Swapping side chains on a minibinder for PCu(A)C

The target is the copper chaperone PCu(A)C from an Alphaproteobacteria bacterium.

Target sequence: MRTLFFMGVIIALGLYLSQQEGFENGFFARIKANFGGKTELVIAIPQNIILHEEHKNLSVPLVLRLTNNTDAVEALTAPPCKEFRFLITTAGDAFKQSAGSDENCPATTATSRALGKGEVLQDLRQIFLDTKRYQAGDYKLRVRFWGYEAEKTFSLVPPE

Starting binder: SLLMYIIRNMNEEEEQKFLKLLAKLNYLKKSKAPDAPRKYKKYMRKMKKHLKKTYKRIKRDQQ

The predicted pose of the binder on its target:
Amino acid sequence: MRTLFFMGVIIALGLYLSQQEGFENGFFARIKANFGGKTELVIAIPQNIILHEEHKNLSVPLVLRLTNNTDAVEALTAPPCKEFRFLITTAGDAFKQSAGSDENCPATTATSRALGKGEVLQDLRQIFLDTKRYQAGDYKLRVRFWGYEAEKTFSLVPPE
Amino acid sequence: SLLMYIIRNMNEEEEQKFLKLLAKLNYLKKSKAPDAPRKYKKYMRKMKKHLKKTYKRIKRDQQ
């Protein structure tokens, strides 16, 4: 069954690579960072991303890990369609891009799920950078996921 | 899923290599270059090797 092991991995990669997300130019203008103390969001992105200007969008993979380090089950809630949002600025904090709201989210019920003691909620997402807004340089990605925030710096580098 | 299990247990070096390969695959999937399908297959093979190596390391560490 080892061959089926990697078939499952390839299928999951294929599904991830076929995902598309629409972008809205929104801004996380006023945020309430709510780090429930012992519950923590950690994110990972490629440290260096090649700026391929021939494409309208750059697809950037993002790993999200939300860990409940408390001794109690935590209820995670988010407004409909808003459990994940991001903001990108230059290293000097100038706005570049965000995805803050889904313009046609039909859901009216808040989403919720439980995060058990010691449980890690992990997700693999992609975000799409609008290439015309960027030049080679250093940037910051701030993510809000189920009300928790994390930040990473990254660099856009020219081809070659 | 198995992919998510592997990702959860990656160390920093393994994670950066994974993300770098995935970014390359994302680019190649959209590329119009004539050699993009060939390069996509090449980098998918590199990704498979990386995930297999990472999984073996995870299993050794859990012994």

Nothing here was measured: the structures and the effects on binding all come from a prediction model.

1. Q: In the binder's second helix, Gln16 hydrogen-bonds to the backbone of target Ile45 and Gln47, and Ala23 rests against target Pro61. Is the binder improved by Q16A+A23R? A: It appears not; predicted binding worsens sharply. The model cannot place this candidate reliably. Alanine has no side-chain group for those hydrogen bonds, and arginine may be too large beside Pro61, so either swap could be responsible.

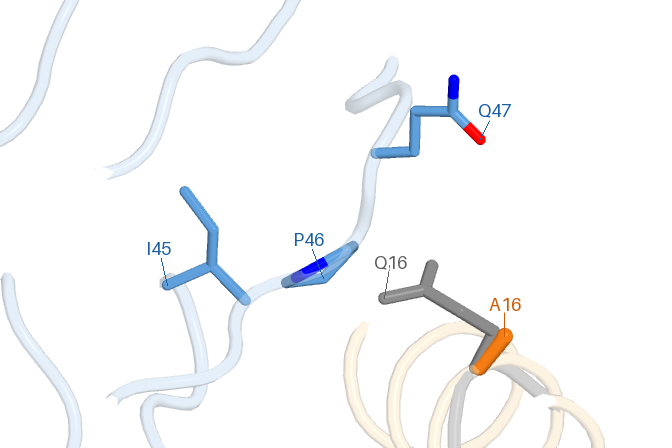
Q16A overlaid on the parent's pose near target Ile45, Pro46 and Gln47, with the old side chain gray, the new one orange and target residues blue. These views use one predicted model apiece and draw its polar contacts as dashes; some don't hold up in repeat predictions, and the text doesn't count them.

2. Q: Arg8, in the first helix, makes a backbone hydrogen bond with target Gln122, while Leu19, in the second, nestles among target Ala44, Ile45, Pro46 and Pro61. Does R8K+L19Y make this a weaker binder? A: Yes, much weaker by prediction. No trustworthy arrangement emerges. Lysine keeps the charge and could make the same backbone bond, so crowding by the larger, more polar tyrosine is the likelier cause, though the swaps are not separated.

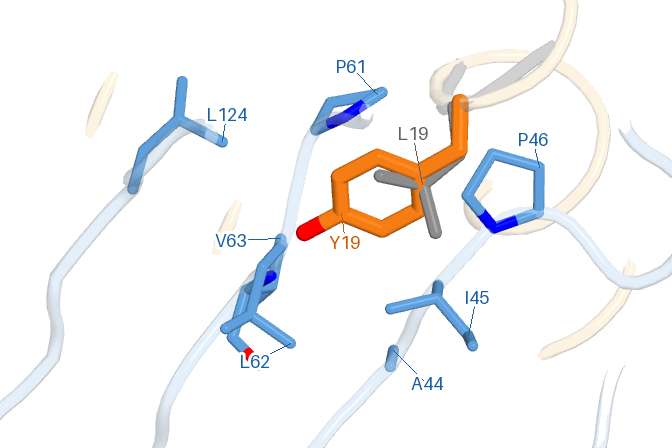
L19Y overlaid on the parent's pose, with target Ala44, Ile45, Pro46 and Pro61.

3. Q: Leu3, in the first helix, touches target Ala12 and Leu13, and Tyr55, in the third, touches target Phe5. If L3N+Y55D were adopted, would it be worth keeping? A: No, modelled binding declines steeply. Neither new residue holds a contact, and the binder shifts, bringing its Arg8 against target Gln122. Small polar side chains probably make poor partners for this greasy target helix.

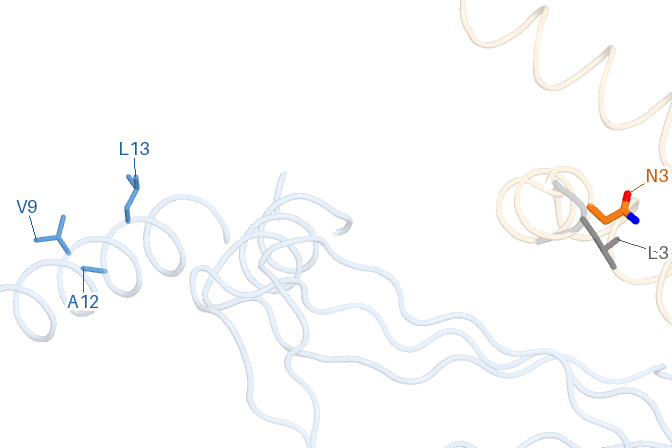
L3N beside target Val9, Ala12 and Leu13.

4. Q: Glu15, in the second helix, sits against target Ala44 and forms a salt bridge with target Arg65. Does E15R impair binding? A: Yes, binding is predicted to suffer badly. The model no longer settles on a convincing complex. Reversing the charge removes the salt bridge and would bring two positive side chains together, a plausible explanation for the loss.

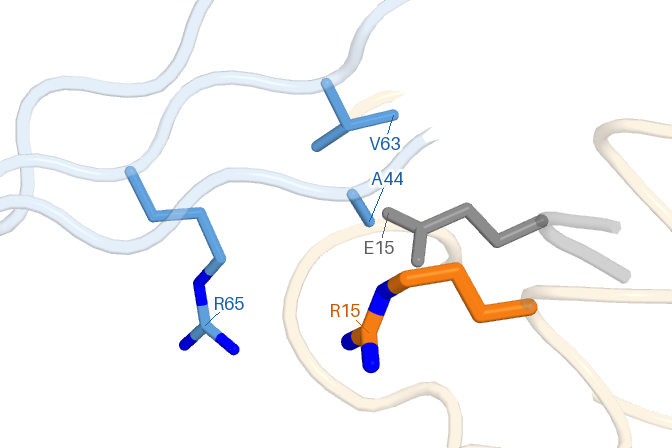
E15R with target Ala44, Val63 and Arg65.

5. Q: The parent's Leu3 lies against Ala12 and Leu13 of the target helix. Is the binder improved by L3F? A: It appears not; computed binding is far worse. The binder repositions, and the phenylalanine meets target Leu124 instead. With asparagine also having fared poorly here, albeit alongside another swap, the site seems to need leucine's shape as well as its hydrophobicity.

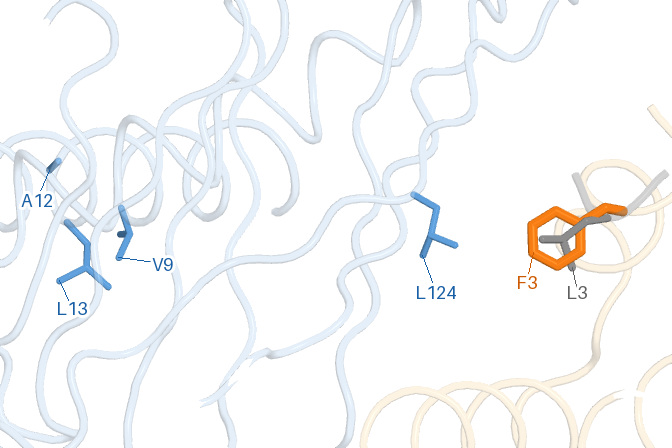
L3F with target Ala12, Leu13 and Leu124.

6. Q: Tyr27, in the second helix, leans on target His52 and His55 and hydrogen-bonds to target Glu54. Does Y27N make this a weaker binder? A: Yes, the model expects a much weaker one. Asparagine still touches His52 and finds the backbone of target Ser59, but His55 and Glu54 are lost. Tyrosine's broad ring and distant hydroxyl apparently span this loop in a way a short amide cannot.

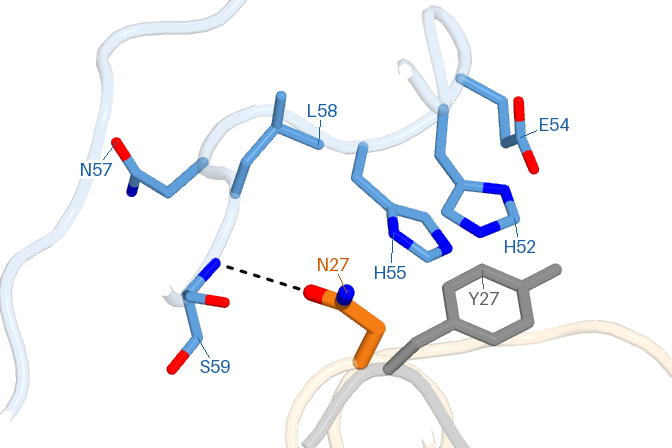
Y27N among target His52, Glu54, His55 and Ser59.

7. Q: One turn beyond Tyr27 and its contacts with that target loop, the binder's Lys30 hydrogen-bonds to the backbone of target Asn57. Would Y27Q+K30Q be worth keeping? A: No, predicted binding declines, though less steeply than with Y27N. In a shifted pose, Gln27 hydrogen-bonds to target His52 and the backbone of target Ile50, while Gln30 touches target His55 and keeps the Asn57 bond. The new bonds may not make up for the missing ring, but this pair alone cannot apportion the effect.

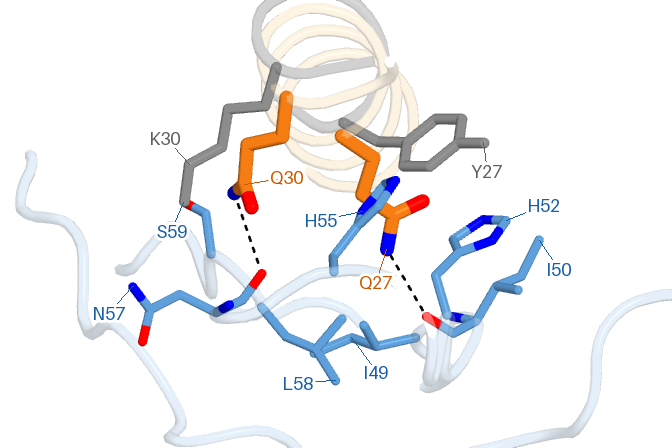
Y27Q+K30Q with target Ile50, His52, His55 and Asn57.

8. Q: Ile7, in the first helix, contacts target Val63 and Gln122 and makes a backbone hydrogen bond with target Arg65. Leu51, in the third, only grazes target Val9 and Leu13. Does I7V+L51F impair binding? A: Yes, severely, according to the model. Val7 keeps the same partners, Phe51 holds none, and the binder moves so that its Arg8 meets target Val120. The contacts do not explain so large a loss; the bulkier ring may disturb how the helices sit.

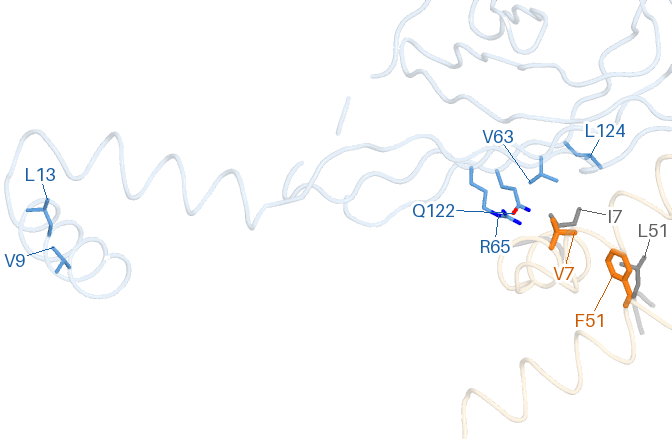
I7V+L51F with target Val9, Leu13, Val63, Arg65 and Gln122.

9. Q: Tyr40, in the third helix, just brushes target Leu17. Is the binder improved by Y40R? A: It appears not; predicted binding is about the same, and the parent stays. Arginine makes no lasting contact with the target. A position at the fringe of the interface presumably has little to lose.

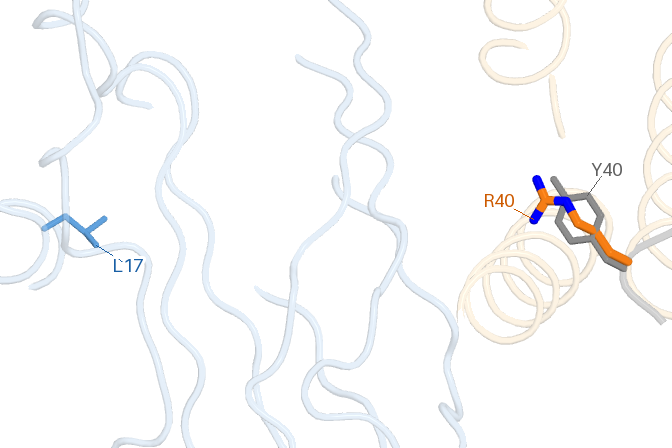
Y40R near target Leu17.

10. Q: The binder's Ile7 rests on target Val63 and Gln122, and Ile7 and Arg8 make backbone hydrogen bonds with target Arg65 and Gln122, respectively. Does I7Y+R8Q make this a weaker binder? A: Yes, far weaker in the prediction. The candidate's placement becomes uncertain. Backbone bonds require a close approach, which a bulky tyrosine could obstruct, although losing the arginine may also matter.

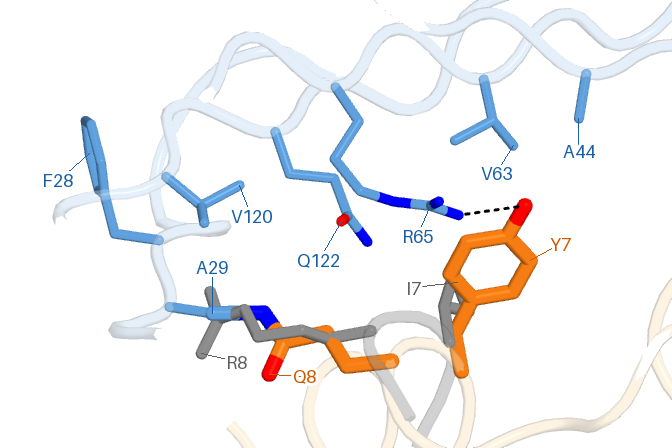
I7Y+R8Q with target Val63, Arg65, Val120 and Gln122.

11. Q: The parent's Lys30 donates a hydrogen bond to the backbone of target Asn57. Would K30Q on its own be worth keeping? A: Yes, predicted binding improves, and this candidate becomes the parent. Gln30 only skims target His55, Asn57 and Ser59, so the contacts do not account for the gain; a neutral side chain may simply be easier to accommodate here. The result also points to Y27Q as the liability in candidate 7.

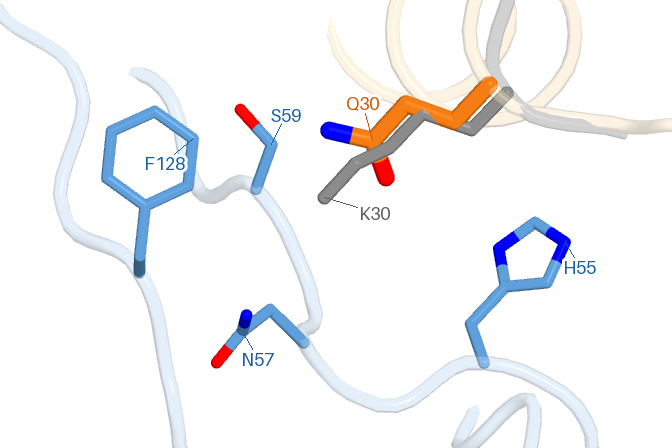
K30Q with target His55, Asn57 and Ser59.

12. Q: In the second helix, Lys20 has no regular target partner, while Asn26 touches target Ser59 and hydrogen-bonds to it and to target Gln126. Does K20N+N26I impair binding? A: No, it improves modelled binding, and both swaps join K30Q in the new parent. The pose changes: Ile26 lies against target Phe6, and Asn20 lightly meets target Pro46, Gln47 and Asn48. The binder's Leu2 gains contacts with target Leu17 and Phe23, plus a backbone hydrogen bond with target Asn25. A hydrophobic residue at 26 may favor this new fit against the target helix, but neither swap is tested alone.

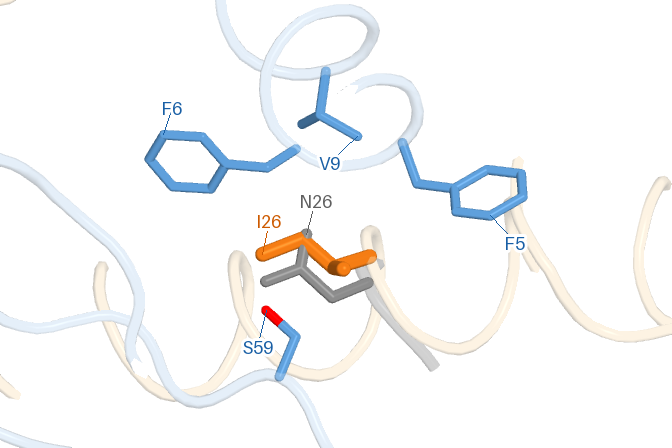
N26I with the earlier binder overlaid on the new pose, near target Phe5, Phe6, Val9 and Ser59.

13. Q: In this parent, Gln30 touches target Phe5 and His55 and hydrogen-bonds to the latter, while Lys48, in the third helix, lies along target Tyr16. Is the binder improved by Q30L+K48M? A: It appears not; expected binding falls sharply. The model offers no dependable pose. Leucine cannot make the His55 bond and methionine drops lysine's charge, so either loss of polarity could contribute.

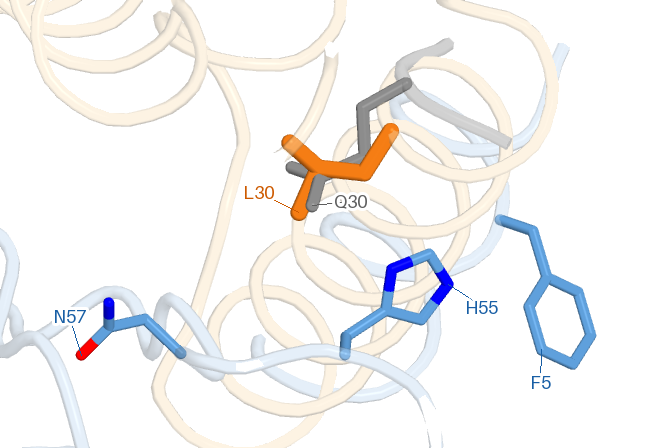
Q30L with target Phe5, His55 and Asn57.

14. Q: The binder's Ile26 rests on target Phe6, and Ser31, in the loop after the second helix, grazes target His55. Does I26P+S31F make this a weaker binder? A: Yes, it is predicted to be much weaker. The pose moves, leaving Pro26 in faint contact with target Ser59 and Gln126 and Phe31 without a steady partner. The binder's Leu2 also loses target Leu17, Phe23 and Asn25. Proline lacks the backbone NH a helix relies on, making it the natural suspect, though Phe31 may share the blame.

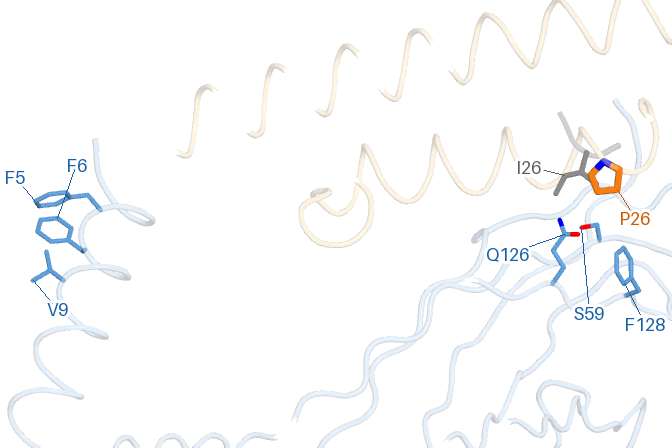
I26P with target Phe5, Phe6, Ser59 and Gln126.

15. Q: The parent's Lys48 runs alongside the ring of target Tyr16. Would K48I be worth keeping? A: No, computed binding drops heavily. Ile48 makes no stable contact, and the pose shifts: the binder's Ile26 meets target Pro61 and Gln126, and its Leu2 again loses target Leu17, Phe23 and Asn25. Lysine's long chain and charged tip may both suit the tyrosine, which would also fit the poor result with methionine in candidate 13.

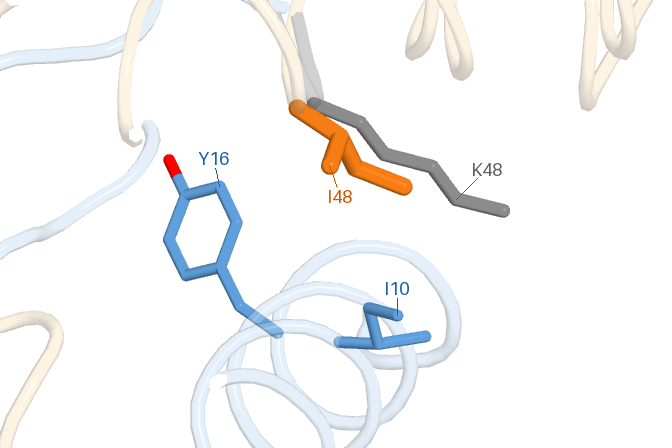
K48I with target Ile10 and Tyr16.

16. Q: The binder's Gln16 still hydrogen-bonds to the backbone of target Ile45 and Gln47, and Leu19 still sits among target Ala44, Ile45, Pro46 and Pro61. Does Q16L+L19Y impair binding? A: Yes, predicted binding is greatly impaired. The model cannot dock this candidate with any certainty. Leucine forfeits the hydrogen bonds and tyrosine probably overfills its niche. This echoes candidates 1 and 2, although neither position is ever changed alone.

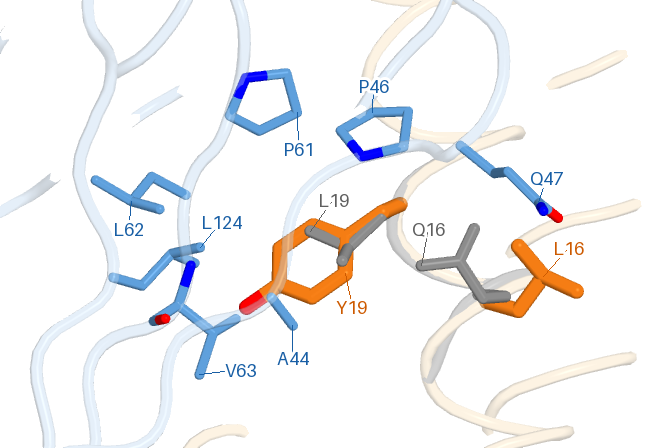
Q16L+L19Y overlaid on the parent's pose, with target Ala44, Pro46, Gln47 and Pro61.

The best design is candidate 12, carrying K20N+N26I+K30Q. Its predicted binding is far better than the starting binder's, and the model is confident of its interface.

Final binder: SLLMYIIRNMNEEEEQKFLNLLAKLIYLKQSKAPDAPRKYKKYMRKMKKHLKKTYKRIKRDQQ

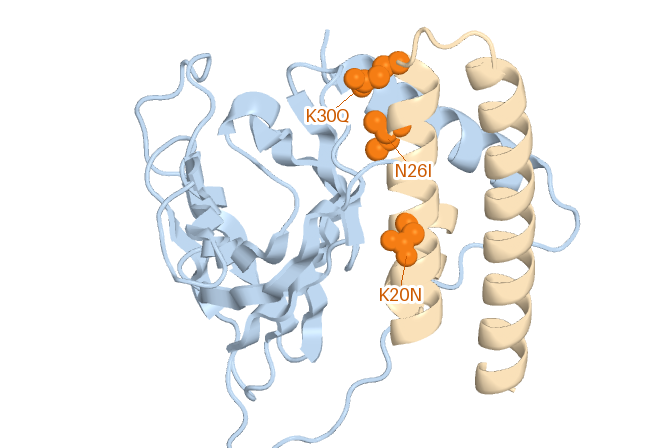
The final complex, with the target pale blue, the binder pale orange and the side chains that differ from the start as orange spheres.

So what does this target want? Along its strands and nearby loops, the predictions favor a close fit with a few well-placed polar groups. The binder's Glu15 supplies a negative charge for target Arg65, and Tyr27 offers a ring to target His52 and His55 and a hydroxyl to Glu54. Paired swaps suggest also keeping Gln16 for the target backbone, Leu19 and a small Ala23 beside target Pro61, and Ile7 and Arg8 where the binder's backbone approaches target Arg65 and Gln122.

Against the target's first helix, the predictions favor aliphatic side chains: the binder's Leu2, Leu3 and Leu51 around target Leu17, and Ile26 on target Phe6, a swap tested only together with Asn20. At the edges they favor a neutral, polar Gln30 by target His55 and a long, charged Lys48 on target Tyr16, while position 40 tolerates arginine in the starting pose.

The predictions argue against reversing the charge at 15, trading the ring at 27 for an amide, or putting phenylalanine at 3 or isoleucine at 48. With less certainty, they also discourage proline at 26 and aromatic rings at 7, 19 or 51. A bigger or greasier side chain is no general route to better predicted binding here.